# Antibody variants against a Bacteroidales inhibitor I9 domain-containing protein

## The starting design

The starting design was an antibody Fv modelled against an inhibitor I9 domain-containing protein from Bacteroidales.

Target sequence: MDKISFELQREMNSRPFGEFDVIITLMEGVNADSLNLKSYRVLMSNILAARLTAKEVQALAQNEGVEAIEPDAQVGIL

Starting Fv: VH: QVQLVQSGAEVKKPGASVKVSCKASGYAISSAAMNWVRQAPGQGLEWMGSIARYGITTYYDEKFQGRVTMTRDTSISTAYMELSRLRSDDTAVYYCARPNLKNKWGLEYWGQGTTVTVSS VL: DIQMTQSPSFLSASVGDRVTITCRASQSIQDFLAWYQQKPEKAPKRLIYKASSLESGVPSRFSGSGSGTEFTLTISSLQPEDFATYYCQQIFTAYQTFGQGTKLEIK

Predicted complex (target, then binder):
């Protein structure tokens, strides 16, 4: 998948019914509301964080307003 | 220029633990997952597990769950695999290996292997 | 867990022969498969990635095909340096699996 990172795809393959913390990069000028997400956080003007199912990630990858979807890499407590 | 250099051969008694090190150079160790694969004498390759590039997430094959710990120390560019409660059938060559960053389909870079012998 | 089964386990062949090694997955792994060559007392060497893509520096007599559950490695004209053990590996999930191996011997 061009939009779904390799690491995220393998995690989804491992847990096809799981949920995944992801970073979503939007195309310039795209409104996050157009993605029909139930819940998300805005990290920057075109970058969102969300917790999604594999099906939701794959549906989001078909959205022309989405540039990339990758794992939300958290280092834990800093 | 990627190199993976492993610690030397070990001889252990049953019930002991072994900790194999894998020093990485030519890349930042946190930029790729580190995998551990073993091979008993005359046998095939057996994937043991991996430590993901993100945080401390690990994936262990069911056969080793509860006996194996994989860790990474980024300050010295070194990954570790520790196997506890050793038995004679743990005698094997242990490899660290990682994928290529561009084509991540499998393991391109391998350490030289570490022979671990478990005998009474 | 995804099981990978290779056939044959042993293959005896002569220089110049065409050989085919088969790998079967217990469920679809799409094209998330790699092939390795291993010579005695050496680490494995990746030959093929993404089921059919040839690694840089690997001779063109090696080719891979398949997707889903059935995969083949073909050596079109066997050379003396090709006598080795060959492994497939699924990388579809984070829990990876090697086939049991195919030992290719000279006869």
């Amino acid at each position: 998948m061009d939009k779904i990172s390799f690491e995220l795809q393998r995690e989804m393959n491992s847990r096809p019914f799981g949920e995944f913390d992801v970073i979503i990069t939007l195309m310039e000028g795209v409104n996050a509301d157009s993605l029909n997400l139930k819940s998300y956080r805005v990290l920057m003007s075109n970058i969102l964080a969300a917790r999604l199912t594999a099906k939701e990630v794959q549906a989001l990858a078909q959205n022309e307003g989405v540039e990339a979807i990758e794992p939300d890499a958290q280092v834990g407590i800093l | 220029q990627v190199q993976l250099v492993q610690s030397g051969a070990e001889v252990k008694k049953p019930g002991a633990s072994v900790k194999v090190s894998c020093k990485a150079s030519g890349y930042a160790i946190s930029s790729a997952a580190m995998n551990w694969v073993r091979q008993a004498p005359g046998q095939g390759l057996e994937w043991m597990g991996s430590i993901a590039r993100y945080g401390i997430t690990t994936y262990y094959d069911e056969k080793f769950q509860g006996r194996v710990t994989m860790t990474r120390d980024t300050s010295i560019s070194t990954a570790y695999m520790e196997l506890s409660r050793l038995r004679s059938d743990d005698t094997a060559v242990y490899y660290c290996a990682r994928p290529n960053l561009k084509n991540k389909w499998g393991l391109e870079y391998w350490g030289q292997g570490t022979t671990v012998t478990v005998s009474s | 867990d995804i099981q990978m089964t290779q056939s044959p386990s042993f293959l005896s062949a002569s220089v110049g022969d065409r050989v085919t090694i088969t790998c079967r997955a217990s469920q679809s792994i799409q094209d998330f498969l790699a092939w390795y060559q291993q010579k005695p007392e050496k680490a494995p060497k990746r030959l093929i990635y993404k089921a059919s893509s040839l690694e840089s520096g690997v001779p063109s007599r090696f080719s891979g095909s398949g997707s889903g559950t059935e995969f083949t490695l073909t050596i079109s004209s066997l050379q003396p340096e090709d006598f080795a053990t060959y492994y497939c590996q699924q990388i579809f999930t984070a829990y990876q699996t090697f086939g049991q191996g195919t030992k290719l011997e000279i006869k």

Antibody residues carry H: or L: for the heavy or light chain, target residues have no prefix, and numbering is sequential along each chain. All structures and binding changes here were computed, not measured.

The Fv lay along the target helix running from Phe6 to Ser14. H:Lys104, H:Trp105 and L:Phe32 gathered around Phe6, and the lysine also formed a salt bridge with Glu7. H:Arg53 and H:Tyr54 rested against Glu7, with the tyrosine reaching Pro71 and Ala73. CDR-L3 made backbone hydrogen bonds to Arg10, Asn13 and Ser14. Each round mutated the best design so far, called the template, and was compared with it.

## Round 1: H:Lys104Tyr

H:Lys104Tyr lowered computed binding. This CDR-H3 lysine had lain against Phe6 and paired its charge with Glu7. The variant could not be placed reliably, so the cause was uncertain, though a bulky, neutral ring may have fitted poorly here.

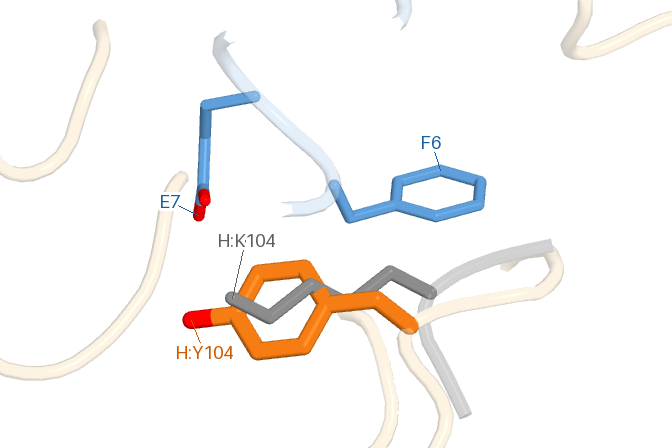
H:Lys104Tyr beside target Phe6 and Glu7, with the old side chain gray, the new one orange and target residues blue. Throughout, dashed lines are the polar contacts of just the one model drawn; only those that persist from model to model count as bonds in the text.

## Round 2: H:Tyr59Arg

With H:Tyr59Arg, computed binding stayed about level, and the template was kept. The CDR-H2 tyrosine had only grazed Glu11, whereas arginine formed a salt bridge with it. Meanwhile, L:Ile91 lost its backbone hydrogen bond to Arg10 and L:Thr93 lost contact with Asn13, which may have cancelled the gain.

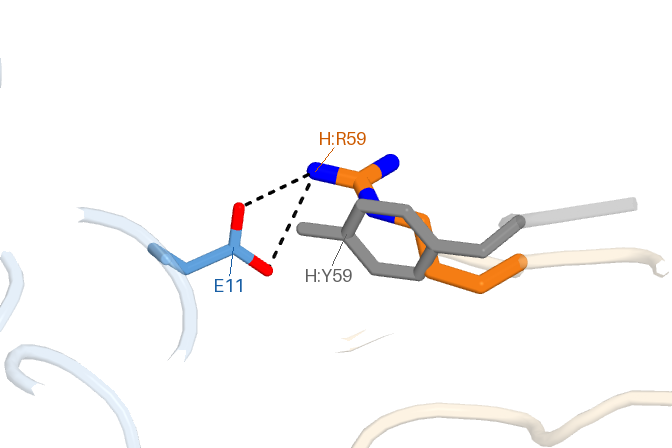
H:Tyr59Arg next to target Glu11.

## Round 3: H:Arg53Leu, L:Phe32Leu and L:Phe92Leu

Computed binding went down with H:Arg53Leu, L:Phe32Leu and L:Phe92Leu. The original residues had met Glu7, Phe6 and Asn13, respectively. The leucines removed a positive charge near an acid and took away broad aromatic surfaces, but no dependable structure emerged, and their effects could not be separated.

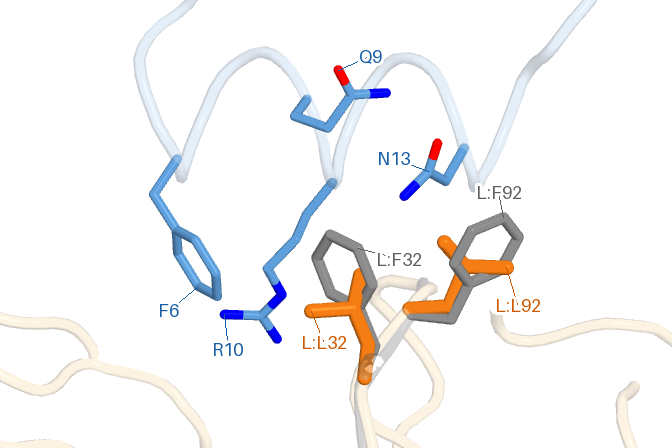
L:Phe92Leu and L:Phe32Leu laid onto the earlier design's pose, with target Phe6, Gln9, Arg10 and Asn13.

## Round 4: H:Trp105Val, L:Thr93Met and L:Gln96Tyr

Together, H:Trp105Val, L:Thr93Met and L:Gln96Tyr reduced computed binding. In the template, the tryptophan leaned on Phe6, the threonine met Asn13 and Ser14, and the glutamine brushed Arg10. The variant's position was uncertain. Less cover for Phe6 and crowding in CDR-L3 were both possible causes.

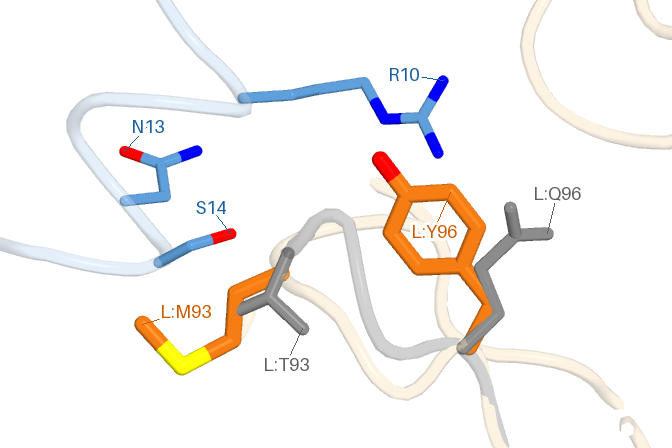
L:Thr93Met and L:Gln96Tyr overlaid on the earlier design's pose, near target Arg10, Asn13 and Ser14.

## Round 5: H:Tyr59Arg and L:Phe32Leu

Pairing H:Tyr59Arg with L:Phe32Leu sent computed binding down and left no trustworthy pose. Since the arginine alone had made little difference, suspicion fell on the leucine in CDR-L1. The ring of L:Phe32 had rested against Phe6, and a smaller, branched side chain probably replaced that aromatic contact poorly.

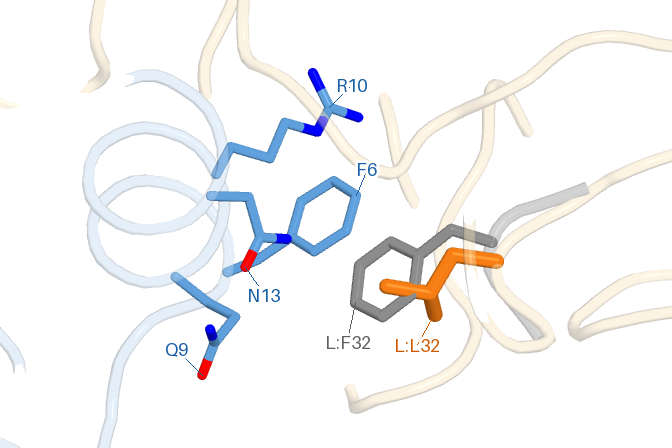
L:Phe32Leu with target Phe6, Gln9, Arg10 and Asn13.

## Round 6: L:Phe92Thr and L:Thr93Tyr

Computed binding fell after L:Phe92Thr and L:Thr93Tyr. Both original residues had touched Asn13, with L:Phe92 adding a backbone hydrogen bond and L:Thr93 reaching Ser14. Shifting the aromatic bulk along the loop may have spoiled its fit to the helix, although the model was too uncertain to show this.

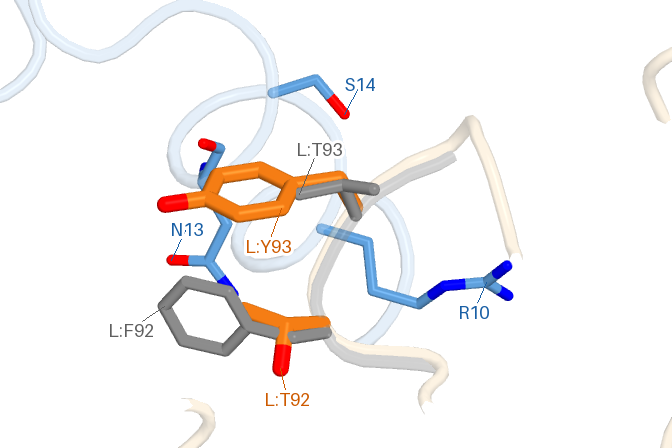
L:Thr93Tyr and L:Phe92Thr placed on the earlier design's pose, beside target Arg10, Asn13 and Ser14.

## Round 7: L:Ala94Val

L:Ala94Val raised computed binding sharply, and the variant became the template. Alanine had offered a backbone hydrogen bond to Ser14. Valine kept it and also settled against Arg10 and Glu11. Charged residues have nonpolar stems, and valine's added methyl groups plausibly filled space beside them that alanine had left open.

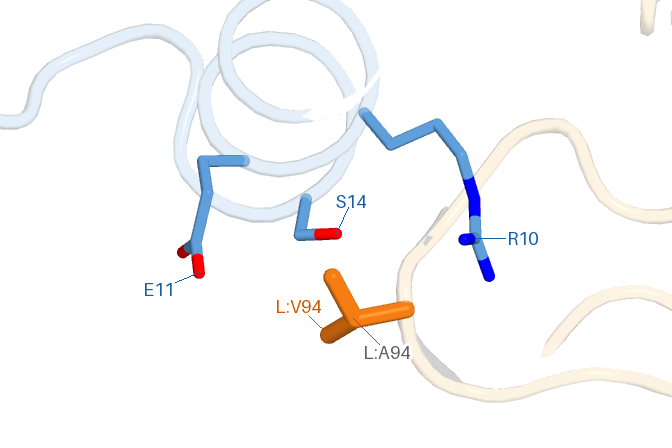
L:Ala94Val among target Arg10, Glu11 and Ser14.

## Round 8: H:Arg53Tyr, H:Tyr54Glu and H:Trp105Val

H:Arg53Tyr, H:Tyr54Glu and H:Trp105Val drove computed binding far down. In this template H:Arg53 formed a salt bridge with Glu7 and H:Tyr54 lay against Ala73, but their replacements only skimmed Ala73. H:Val105 still met Phe6, and new contacts from H:Ile56 to Leu78 and L:Ile91 to Phe6 did not compensate. Making CDR-H2 more negative beside an acidic surface probably contributed.

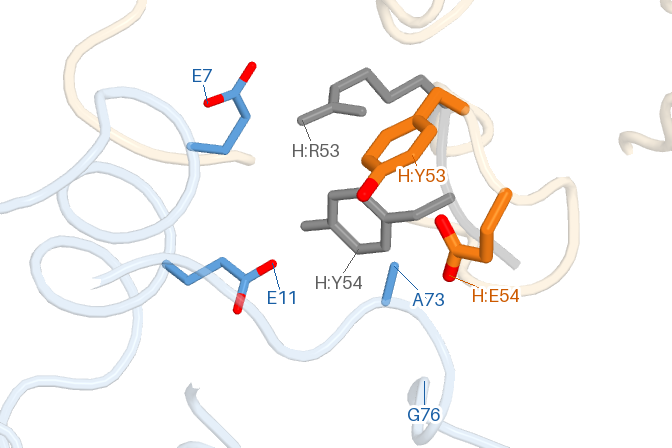
H:Tyr54Glu and H:Arg53Tyr with target Glu7, Glu11, Ala73 and Gly76.

## Round 9: H:Tyr59Met and H:Trp105Thr

A large drop in computed binding followed H:Tyr59Met and H:Trp105Thr. The template's tyrosine donated a hydrogen bond to Glu11, which a methionine side chain cannot do, and threonine offered Phe6 much less surface than tryptophan. Either loss could have mattered, and the variant gave no reliable pose to inspect.

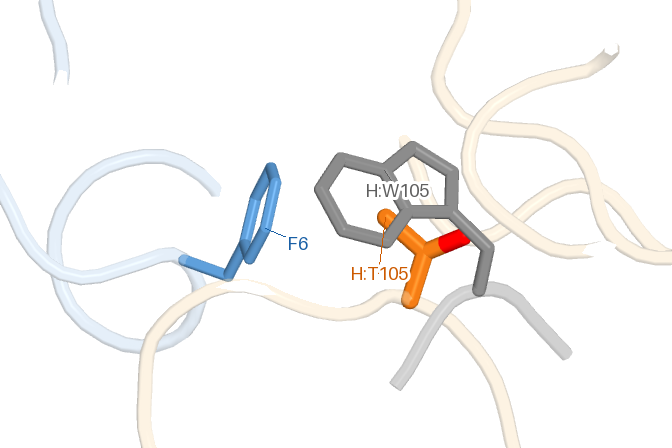
H:Trp105Thr beside target Phe6.

## Round 10: H:Gly55Arg and H:Lys104Pro

Computed binding went up with H:Gly55Arg and H:Lys104Pro, and both entered the template. The glycine had made no consistent contact, while arginine formed salt bridges with Glu7 and Glu11 and lay against Ala73. Proline kept the lysine's contact with Phe6 but gave up Glu7. The arginine may have made the lysine's charge dispensable, though neither mutation was tested alone.

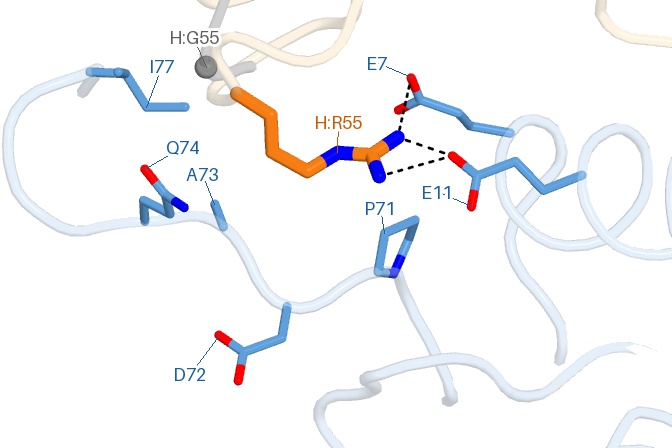
H:Gly55Arg with target residues including Glu7, Glu11 and Ala73.

## Round 11: H:Ser30Tyr, H:Ala52Arg and L:Val94Tyr

The combination of H:Ser30Tyr, H:Ala52Arg and L:Val94Tyr cut computed binding steeply. From formerly marginal positions, H:Tyr30 reached Leu78 and H:Arg52 paired with Glu11, while L:Phe32 gained Gln9 and L:Ile91 gained Phe6. However, H:Arg55 lost its salt bridges and its contact with Ala73. L:Tyr94 kept the backbone bond but lay against Glu11 and Ser14, leaving Arg10. The new arginine may have displaced H:Arg55, and the tyrosine may have been too large.

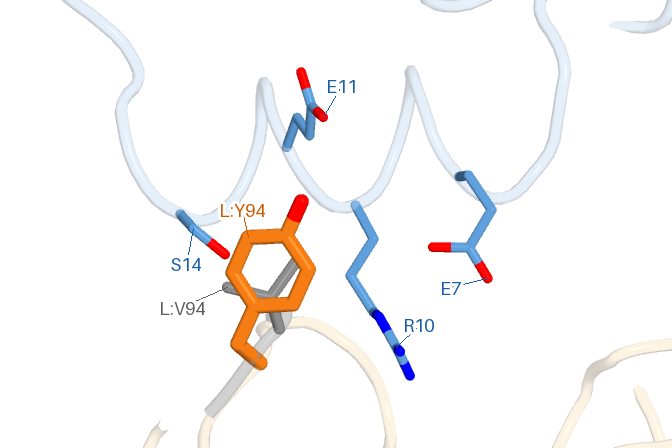
L:Val94Tyr near target Glu7, Arg10, Glu11 and Ser14.

## Round 12: L:Ile91Val and L:Val94Asn

With L:Ile91Val and L:Val94Asn, computed binding fell a long way, and the complex could not be modelled with confidence. L:Ile91 had bonded to Arg10 through its backbone, which valine could also do in principle. The likelier cause was polar asparagine replacing the nonpolar surface that L:Val94 had set against Arg10 and Glu11.

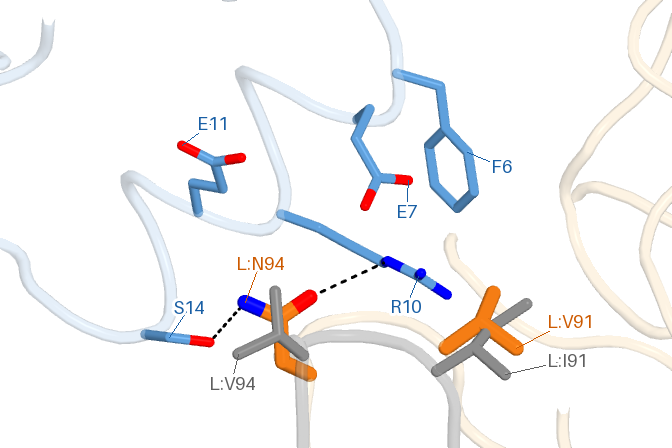
L:Val94Asn and L:Ile91Val with target Phe6, Glu7, Arg10, Glu11 and Ser14.

## Round 13: L:Val94Ile

L:Val94Ile brought computed binding down. Isoleucine preserved the contacts with Arg10 and Glu11 and the backbone bond to Ser14, and L:Tyr95 newly touched Ser14. The contacts therefore did not explain the loss. Possibly valine already filled the available space.

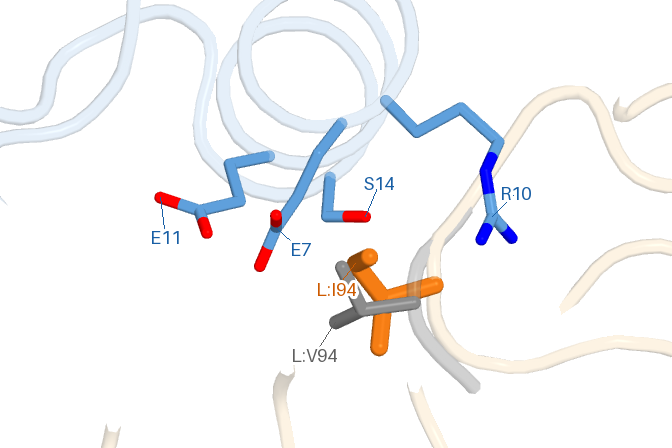
L:Val94Ile beside target Glu7, Arg10, Glu11 and Ser14.

## Round 14: H:Ser30Arg, H:Ala52Ile and H:Arg55Lys

Computed binding dropped heavily under H:Ser30Arg, H:Ala52Ile and H:Arg55Lys. None of the new residues engaged the target consistently, and L:Ile91 lost its bond to Arg10. The serine and alanine had been peripheral, so losing the arginine's hold on Glu7, Glu11 and Ala73 seemed the likeliest cause. Lysine kept the charge but lacked the flat guanidinium group that can span neighbouring acids.

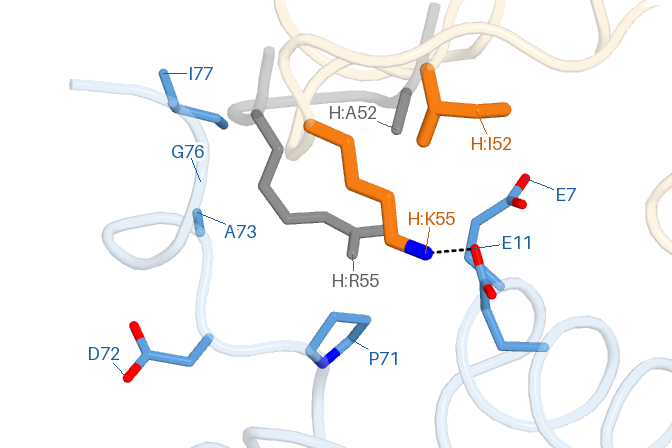
H:Arg55Lys and H:Ala52Ile with target residues including Glu7, Glu11, Ala73 and Gly76.

## Round 15: H:Arg53Thr

H:Arg53Thr decreased computed binding. Arginine had rested against Glu7, whereas threonine found no lasting contact, and the backbone bond from L:Ile91 to Arg10 also disappeared. A long, positive side chain apparently suited this acidic patch even without a salt bridge in the template.

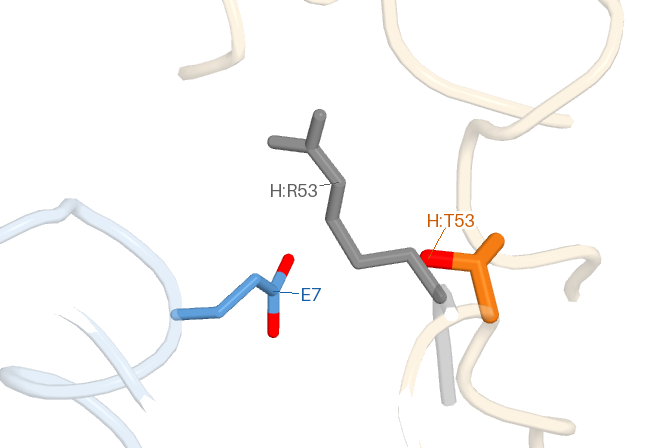
H:Arg53Thr next to target Glu7.

## Round 16: H:Ser30Ile, L:Ile91Val and L:Gln96Ser

Computed binding rose with H:Ser30Ile, L:Ile91Val and L:Gln96Ser, and all three were carried forward. In CDR-H1, isoleucine lost the serine's faint contact with Ile77 and Leu78. L:Val91 retained the backbone bond to Arg10, which L:Ser96 brushed just as glutamine had. H:Arg55 lost its salt bridge with Glu7. These contacts did not account for the gain, and no single mutation could be credited.

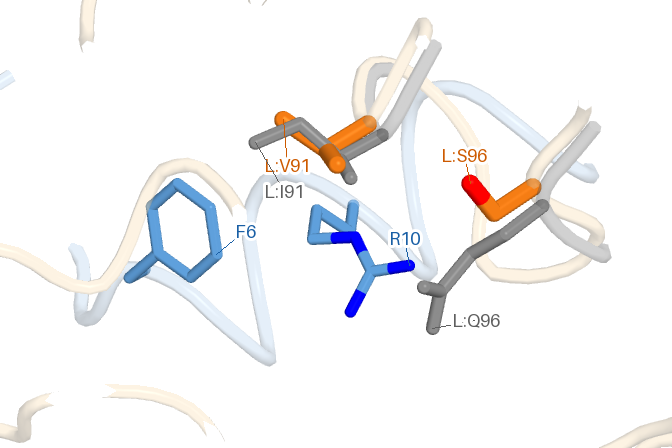
L:Ile91Val and L:Gln96Ser near target Phe6 and Arg10.

## Round 17: H:Ala52Leu

After H:Ala52Leu, computed binding went down. Alanine had stayed clear of the target in this template, and leucine merely grazed Glu7 and Glu11. H:Tyr54 gained contact with Ala73, but H:Arg55 came away from Ala73 and Gly76, and L:Thr93 from Asn13. The extra bulk probably disturbed the nearby arginine, consistent with rounds 11 and 14.

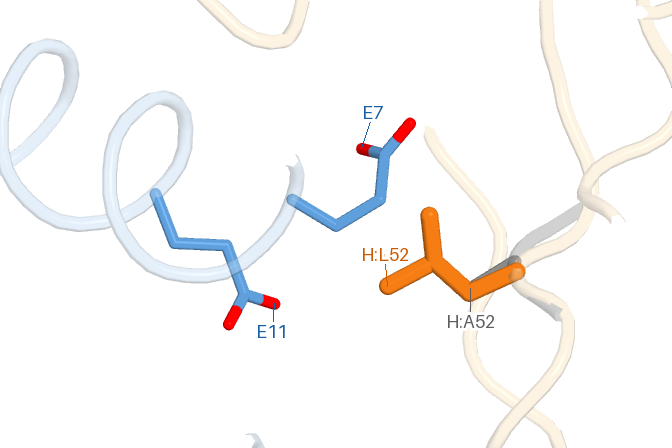
H:Ala52Leu beside target Glu7 and Glu11.

## The final design

The round 16 variant ranked best, with computed binding far above the start. It carried H:Ser30Ile, H:Gly55Arg, H:Lys104Pro, L:Ile91Val, L:Ala94Val and L:Gln96Ser, and its interface was predicted with confidence.

Final Fv: VH: QVQLVQSGAEVKKPGASVKVSCKASGYAIISAAMNWVRQAPGQGLEWMGSIARYRITTYYDEKFQGRVTMTRDTSISTAYMELSRLRSDDTAVYYCARPNLKNPWGLEYWGQGTTVTVSS VL: DIQMTQSPSFLSASVGDRVTITCRASQSIQDFLAWYQQKPEKAPKRLIYKASSLESGVPSRFSGSGSGTEFTLTISSLQPEDFATYYCQQVFTVYSTFGQGTKLEIK

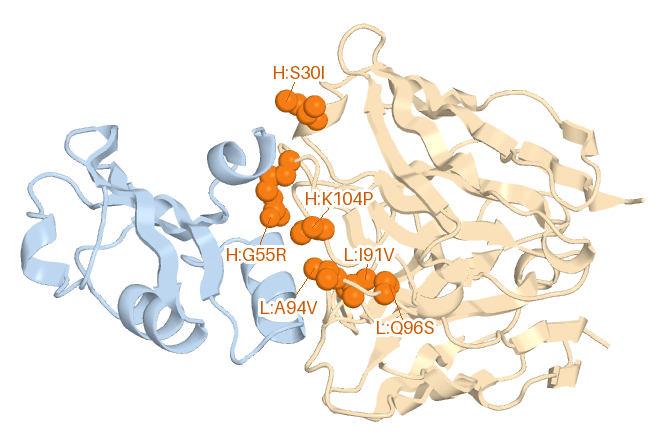
The whole final complex, with the target pale blue, the binder pale orange and side chains that differ from the start as orange spheres.

## What this target wants from a binder

Along the target helix, the predictions favored backbone hydrogen bonds from CDR-L3: L:Val91 and L:Thr93 to Arg10, L:Phe92 to Asn13, and L:Val94 to Ser14. The clearest side-chain preference was compact, nonpolar L:Val94 against Arg10 and Glu11, where alanine appeared too small and isoleucine perhaps too large. Around Phe6 they favored the rings of H:Pro104, H:Trp105 and L:Phe32, although the evidence for each came from combined mutations.

Facing Glu7 and Glu11, the predictions favored long, positive side chains. H:Arg53 lay against Glu7, while H:Arg55 paired with Glu11 and covered Ala73 and Gly76. H:Tyr59 added a hydrogen bond to Glu11, and H:Ile56 bonded backbone to backbone with Gly76. A salt bridge to Glu7 was not required.

The predictions argued against H:Arg53Thr, H:Lys104Tyr and enlarging H:Ala52. With less certainty, they also disfavored shrinking the aromatics around Phe6, adding an acid to CDR-H2, exchanging H:Arg55 for lysine, and replacing L:Val94 with a polar or aromatic residue.